# A helical minibinder at the surface of an Enterobacterales protein

The target is a cytoplasmic protein from Enterobacterales, or possibly one domain of it. All structures and binding effects here are computed predictions, not measurements.

Target: MATTAKTIGRDWTQITDGTQEAFVQIFGSADACDSPVKPGEDHPAHSFSNRELTITKGTVFWVRSSWFEVNVRVVIS

Starting design: MSLKELEAILEILKDGKRGVLDSMRPTAKSILKNASGEDKEFLKSIFMGIERAVNAVFNPPIQEVRRLIKELQ

The predicted pose of the binder on its target:
Amino acid sequence: MATTAKTIGRDWTQITDGTQEAFVQIFGSADACDSPVKPGEDHPAHSFSNRELTITKGTVFWVRSSWFEVNVRVVIS
Amino acid sequence: MSLKELEAILEILKDGKRGVLDSMRPTAKSILKNASGEDKEFLKSIFMGIERAVNAVFNPPIQEVRRLIKELQ
């Protein structure tokens, strides 16, 4: 899988599909969680800024910008 | 209570939660724009704390309504 980048907003965006390990960089303040389906409004999520993560195989990873951010940039490889 | 009524209540709750954060967003962005260095990071931590407080108010009733909807399905 080649390195790709996305600019994402407040709507939950799927970053990985669980089929492969991925390296994810998040630039800006974001919420993120592991969920097999699109998260609901009440789904627990982590909040952080400027983070680099290795996402394991089997994890379906979702990201959205923090409520005070318009967009965040996500780089996946 | 009917599935239709529960789904309407769920939408009210979701819209209310979004509305609270949306109403504060312009002010939060203005505050952050005028801040620098350590102040900016402190303010971001405060704003993340505000979201945690909003979640604490809205998420329990949202979860309860979702549970009731699931029971009808």

The binder lays two helices across the target's loop residues Trp67 and Phe68. The second helix also reaches the target's strand at Ser47 and Phe48 and, farther along, its Asp42. Each round edits the parent sequence, meaning the best binder so far.

## Around the target's Trp67 and Phe68

Would Phe47Asp + Met48Ile make the binder better? Phe47 lies against the target's Trp67 and Phe68, and Met48 against its Ser47, Phe48 and Phe68. Probably not; it looks worse. No reliable binding pose emerges. A charge beside aromatic rings and a shorter, branched neighbor could each spoil the packing.

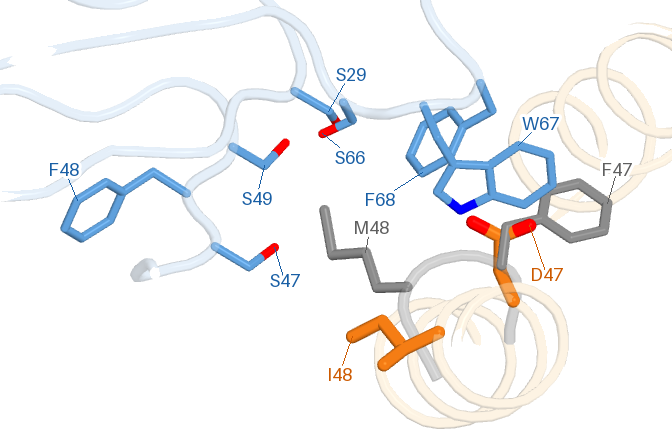
Phe47Asp + Met48Ile near the target's Phe48, Trp67 and Phe68, with old side chains gray, new ones orange and target residues blue. Here and below, any dashes link polar atoms that lie close in one sampled model; the discussion ignores those that don't recur across predictions.

True or false: Met24Val + Lys44Gln would boost affinity. Met24 touches the target's Trp67, and Lys44 its Phe68. False; predicted affinity goes down, and the binder cannot be placed with confidence. Both side chains shorten and one loses its charge, so either might be responsible.

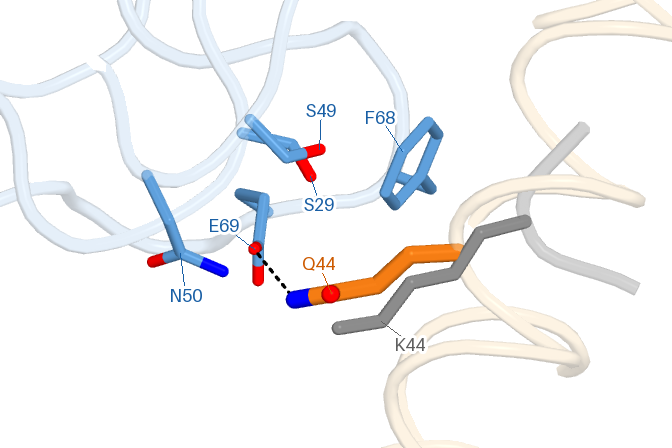
Lys44Gln near the target's Phe68 and Glu69.

Does Lys29Val + Glu51Met + Arg66Glu undermine what the parent sequence does well? Lys29 touches the target's Val70, and Arg66 forms a salt bridge with its Asp42. Glu51 meets the target's Trp67 and pairs with Arg64, but sits near the like-charged Asp31. No, it keeps pace in the prediction, and the parent sequence stays. Val29 and Met51 keep the nonpolar contacts while both salt bridges go. Relief from repulsion may offset that loss.

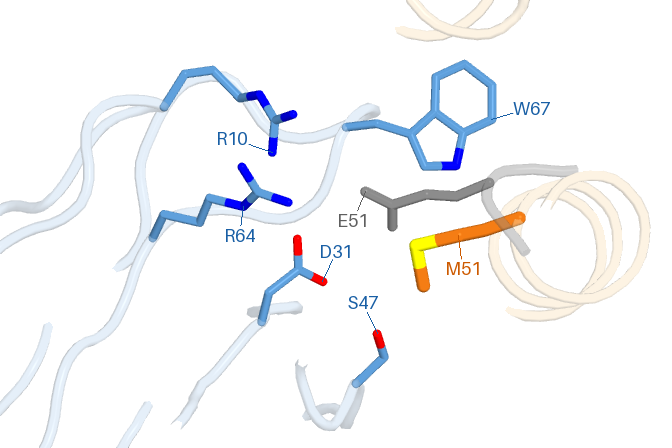
Glu51Met near the target's Asp31, Arg64 and Trp67.

Is Phe47Ile + Ile62Arg an upgrade? Phe47 contacts both target rings and hydrogen-bonds to Trp67 through its backbone, while Ile62 touches the target's Asp42. No, it's a predicted downgrade, with no dependable pose. Isoleucine is still hydrophobic, so position 47 may need a ring, though Arg62 could also be the cause.

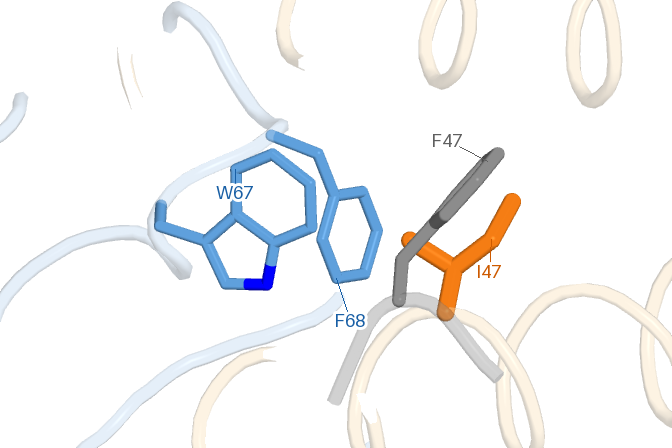
Phe47Ile beside the target's Trp67 and Phe68.

## The middle of the two helices

Would Arg25Ala + Glu51Asp improve the binder? Arg25 rests on the target's Trp67 and hydrogen-bonds to its backbone, but lies near the target's positive Arg10. Glu51 still pairs with the target's Arg64. Probably, yes, and this becomes the parent sequence. Ala25 only grazes Trp67. Asp51 gives up the salt bridge and remains near Asp31, but hydrogen-bonds to the target's Ser47 and Trp67. Those bonds, the removal of repulsion with Arg10, or both may explain the gain.

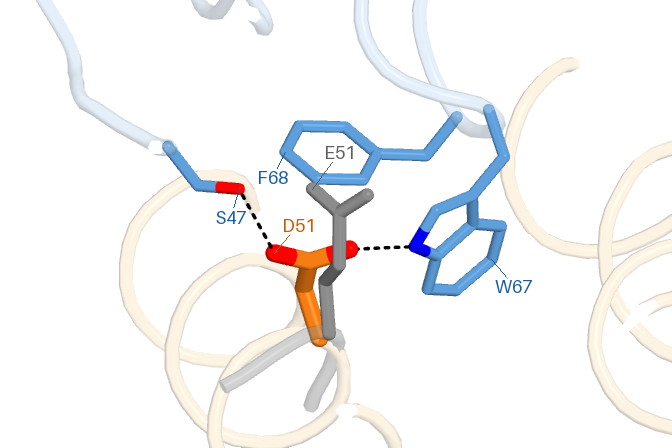
Glu51Asp near the target's Ser47, Trp67 and Phe68, with the old binder laid onto the new pose.

True or false: Ala28Val + Met48Ser would raise affinity. Ala28 touches the target's Trp67, and Met48 now spans its Ser29, Ser47, Phe48 and Phe68. False; predicted affinity falls sharply, and no convincing pose remains. Serine is probably too short to cover that patch, and valine, a poor helix former, may add to the cost.

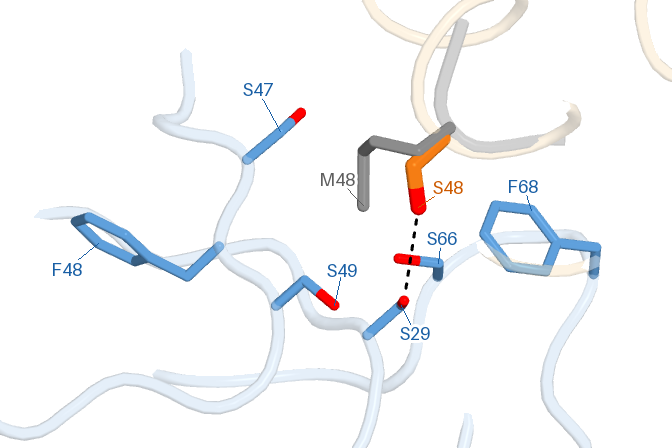
Met48Ser near the target's Ser29, Ser47, Phe48 and Phe68.

Does Lys29Ile + Lys44Arg + Phe47Tyr undercut the parent sequence? Lys29 now touches the target's Phe68, Lys44 pairs with its Glu69, and Phe47 meets its Trp67 and Phe68. No, it builds on it by a large predicted margin, and all three edits carry forward. Ile29 and Tyr47 both lie against Phe68, while Arg44 keeps the salt bridge and reaches the target's Gly28. The binder's Leu32 gains contact with Glu69, and its Glu41 hydrogen-bonds to the target's Asn50. A more hydrophobic setting for Phe68 and better polar contacts beside it may both help.

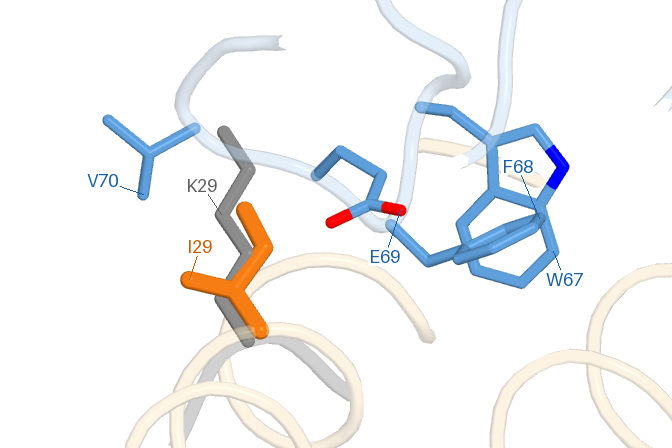
Lys29Ile near the target's Phe68, Glu69 and Val70.

## The target's Phe68 and its neighbors

Is Lys14Arg + Arg44Ser + Tyr47His + Asn55Thr an upgrade? Lys14 touches the target's Asp42, Arg44 its Gly28 and Glu69, and Tyr47 its Phe68. Asn55 has no stable partner. No, it's a computed downgrade. Arg14 gains a salt bridge to Asp42 and His47 stays on Phe68, but Ser44 loses contact and the hydrogen bond to the target's Asn50 disappears. The new charge pair apparently cannot make up for the losses.

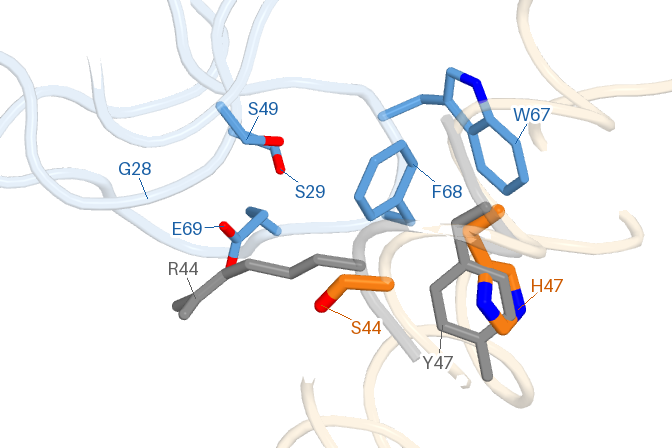
Arg44Ser + Tyr47His near the target's Gly28, Phe68 and Glu69.

Would Ala28Met + Ile29Trp make the binder better? Ala28 sits on the target's Trp67, and Ile29 on its Phe68. Probably not; it looks much worse. Met28 reaches both rings, but Trp29 contacts the target's Val70 instead of Phe68. Two large neighbors may be more than this space accepts comfortably.

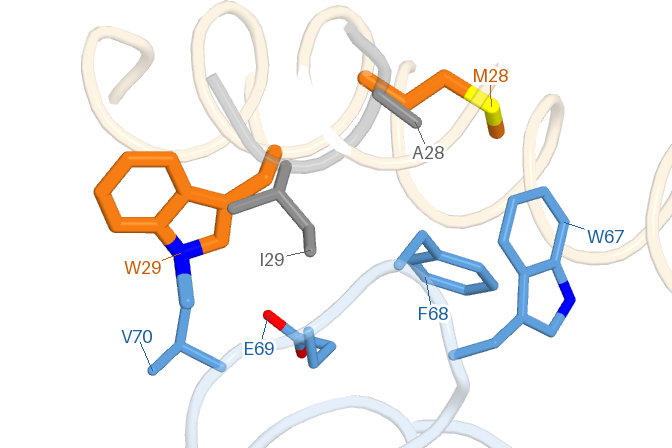
Ala28Met + Ile29Trp near the target's Trp67, Phe68 and Val70.

True or false: Leu21Ile + Ala28Leu + Arg44Thr + Tyr47Phe would strengthen binding. Leu21 and Ala28 touch the target's Trp67, Arg44 its Gly28 and Glu69, and Tyr47 its Phe68. False; predicted affinity drops. Ile21, Leu28 and Phe47 all keep aromatic partners, but Thr44 merely brushes the target's Ser29 and Ser49. The Glu69 salt bridge and Asn50 hydrogen bond vanish again, suggesting that position 44 needs length and positive charge.

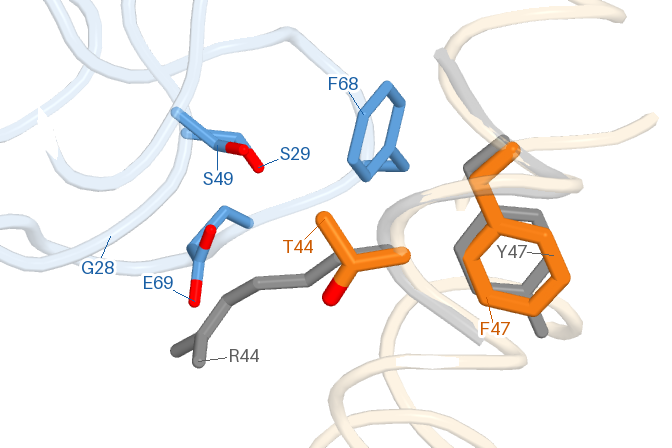
Arg44Thr + Tyr47Phe near the target's Ser29, Phe68 and Glu69.

## From the aromatic loop out to the target's Asp42

Does Ala25Leu + Ile62Thr undermine the parent sequence? Ala25 lightly touches the target's Trp67, and Ile62 just reaches its Asp42. Yes, severely, according to the prediction. Leu25 gains no real packing, Thr62 loses contact, and the binder's Ile50 comes off Trp67. These small shifts do not readily explain so large a drop.

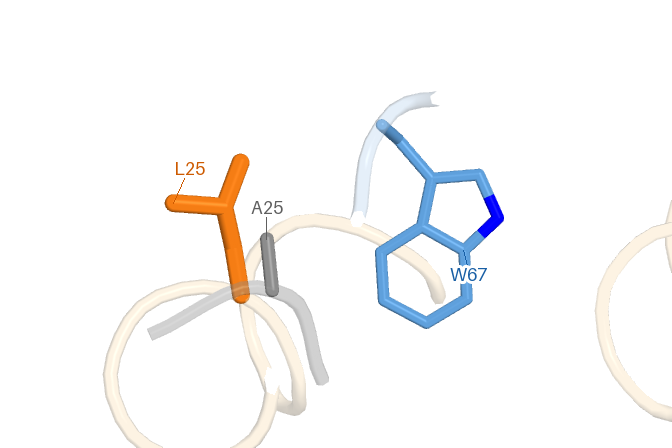
Ala25Leu beside the target's Trp67.

Is Ala28Leu + Met48Ser + Gln63Ser an upgrade? Ala28 touches the target's Trp67, and Met48 its Ser47, Phe48 and Phe68. Gln63 has no lasting contact. No, it's a predicted downgrade. Leu28 stays on Trp67 and Ser63 remains free, while Ser48 only skims the target's Ser49 and Phe68. Losing methionine's broad coverage is the likeliest cause.

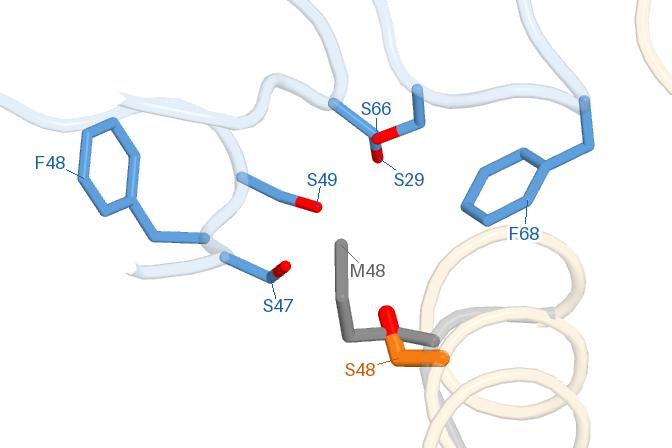
Met48Ser near the target's Phe48, Ser49 and Phe68.

Would Arg18Leu + Met24Gln + Leu32Met + Asn55Tyr improve the binder? Arg18 pairs with the target's Glu41, Met24 touches its Trp67, and Leu32 its Phe68 and Glu69. Asn55 is unengaged. Probably not; it looks far worse, with no trustworthy pose. Removing a salt bridge and making a Trp67 contact polar are both plausible costs, but the edits cannot be separated.

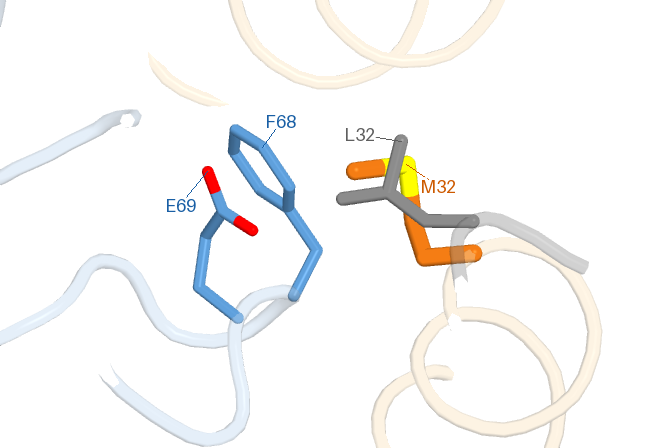
Leu32Met beside the target's Phe68 and Glu69.

True or false: Leu32Phe + Ile62Phe would boost affinity. Leu32 rests on the target's Phe68 and Glu69, and Ile62 grazes its Asp42. False; computed affinity goes down. Phe32 keeps both partners and Phe62 settles against Asp42. The hydrogen bond to the target's Asn50 is lost, but Arg44 gains one to its Ser29, so the contacts give no clear explanation.

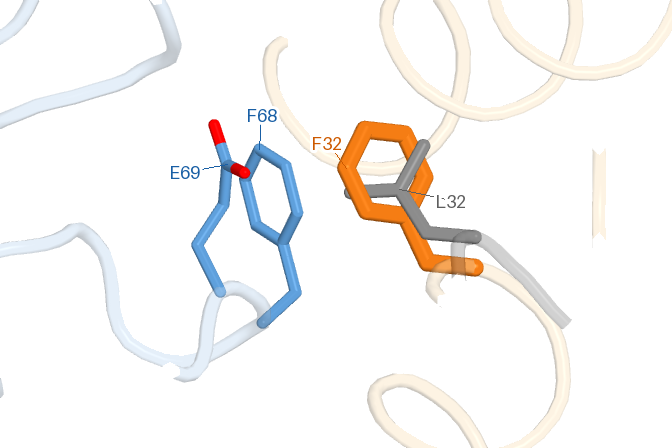
Leu32Phe beside the target's Phe68 and Glu69.

## The two sides of the aromatic loop

Does Leu21Lys + Ala28Leu + Lys33Glu + Arg52His undercut the parent sequence? Leu21 and Ala28 touch the target's Trp67, while Lys33 and Arg52 make no steady contact. No, it builds on it in the prediction and becomes the parent sequence. Lys21 and Leu28 lie against Trp67, Ala25 now packs there too, Glu33 reaches the target's Val70, and His52 stays free. Fuller enclosure of Trp67 may outweigh the loss of the binder's Arg66 salt bridge to Asp42. Leu28 also appeared in two poorer designs, so it may help only while Arg44 and Met48 remain.

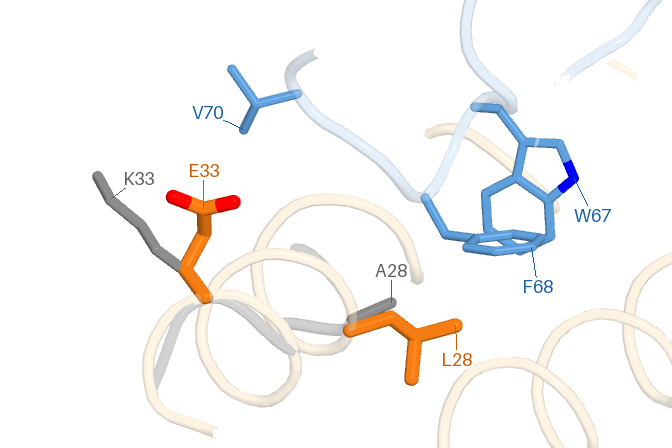
Ala28Leu + Lys33Glu near the target's Trp67, Phe68 and Val70.

Is Met48Ser + Gln63Ser + Glu64Ile an upgrade? Met48 covers the target's Ser29, Ser47, Phe48 and Phe68, while Gln63 and Glu64 have no stable partners. No, it's a modelled downgrade. Ser48 retains only a faint touch on Phe68. The other two positions remain out of contact, which again points toward the missing methionine.

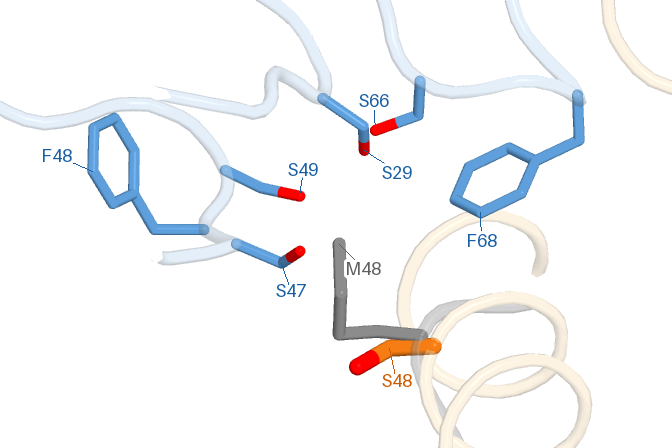
Met48Ser near the target's Ser29, Ser47, Phe48 and Phe68.

## What the target wants from a binder

The best design carries Leu21Lys + Arg25Ala + Ala28Leu + Lys29Ile + Lys33Glu + Lys44Arg + Phe47Tyr + Glu51Asp + Arg52His. It is predicted to bind far better than the start, with a confidently modelled interface.

Final design: MSLKELEAILEILKDGKRGVKDSMAPTLISILENASGEDKEFLRSIYMGIDHAVNAVFNPPIQEVRRLIKELQ

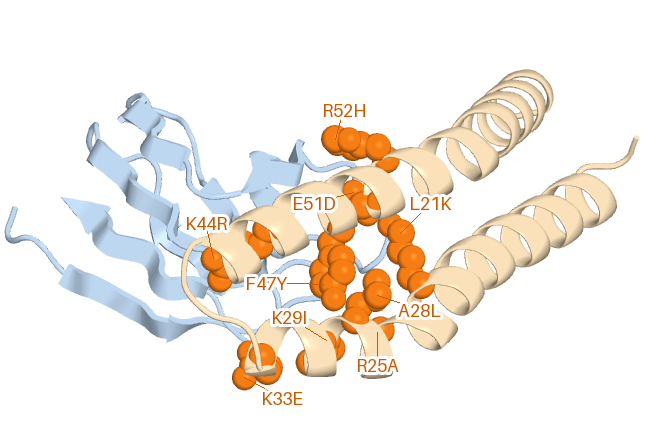
The final complex, with the target pale blue, the binder pale orange and side chains that differ from the start as orange spheres.

The predictions favor enclosing the target's Trp67 and Phe68. Around Trp67, the binder uses nonpolar Met24, Leu28 and Ile50, the long chain of Lys21, a small Ala25, and Asp51 as a short hydrogen-bond acceptor. Against Phe68, the preferred residues are a medium-sized hydrophobe at 29, tyrosine at 47 and a long, flexible methionine at 48 that also covers the neighboring strand. At the edge, the predictions favor arginine at 44 for the target's Glu69, alongside the binder's Glu41 bonding to the target's Asn50.

They disfavor shortening Met24 or Met48, removing the ring at 47 or the charge at 44, and placing bulky residues at 25, 29 or 32. Extra contacts with the target's Asp42 did not make up for losses elsewhere. Every edit was tried in combination, so these preferences are inferences from patterns across rounds.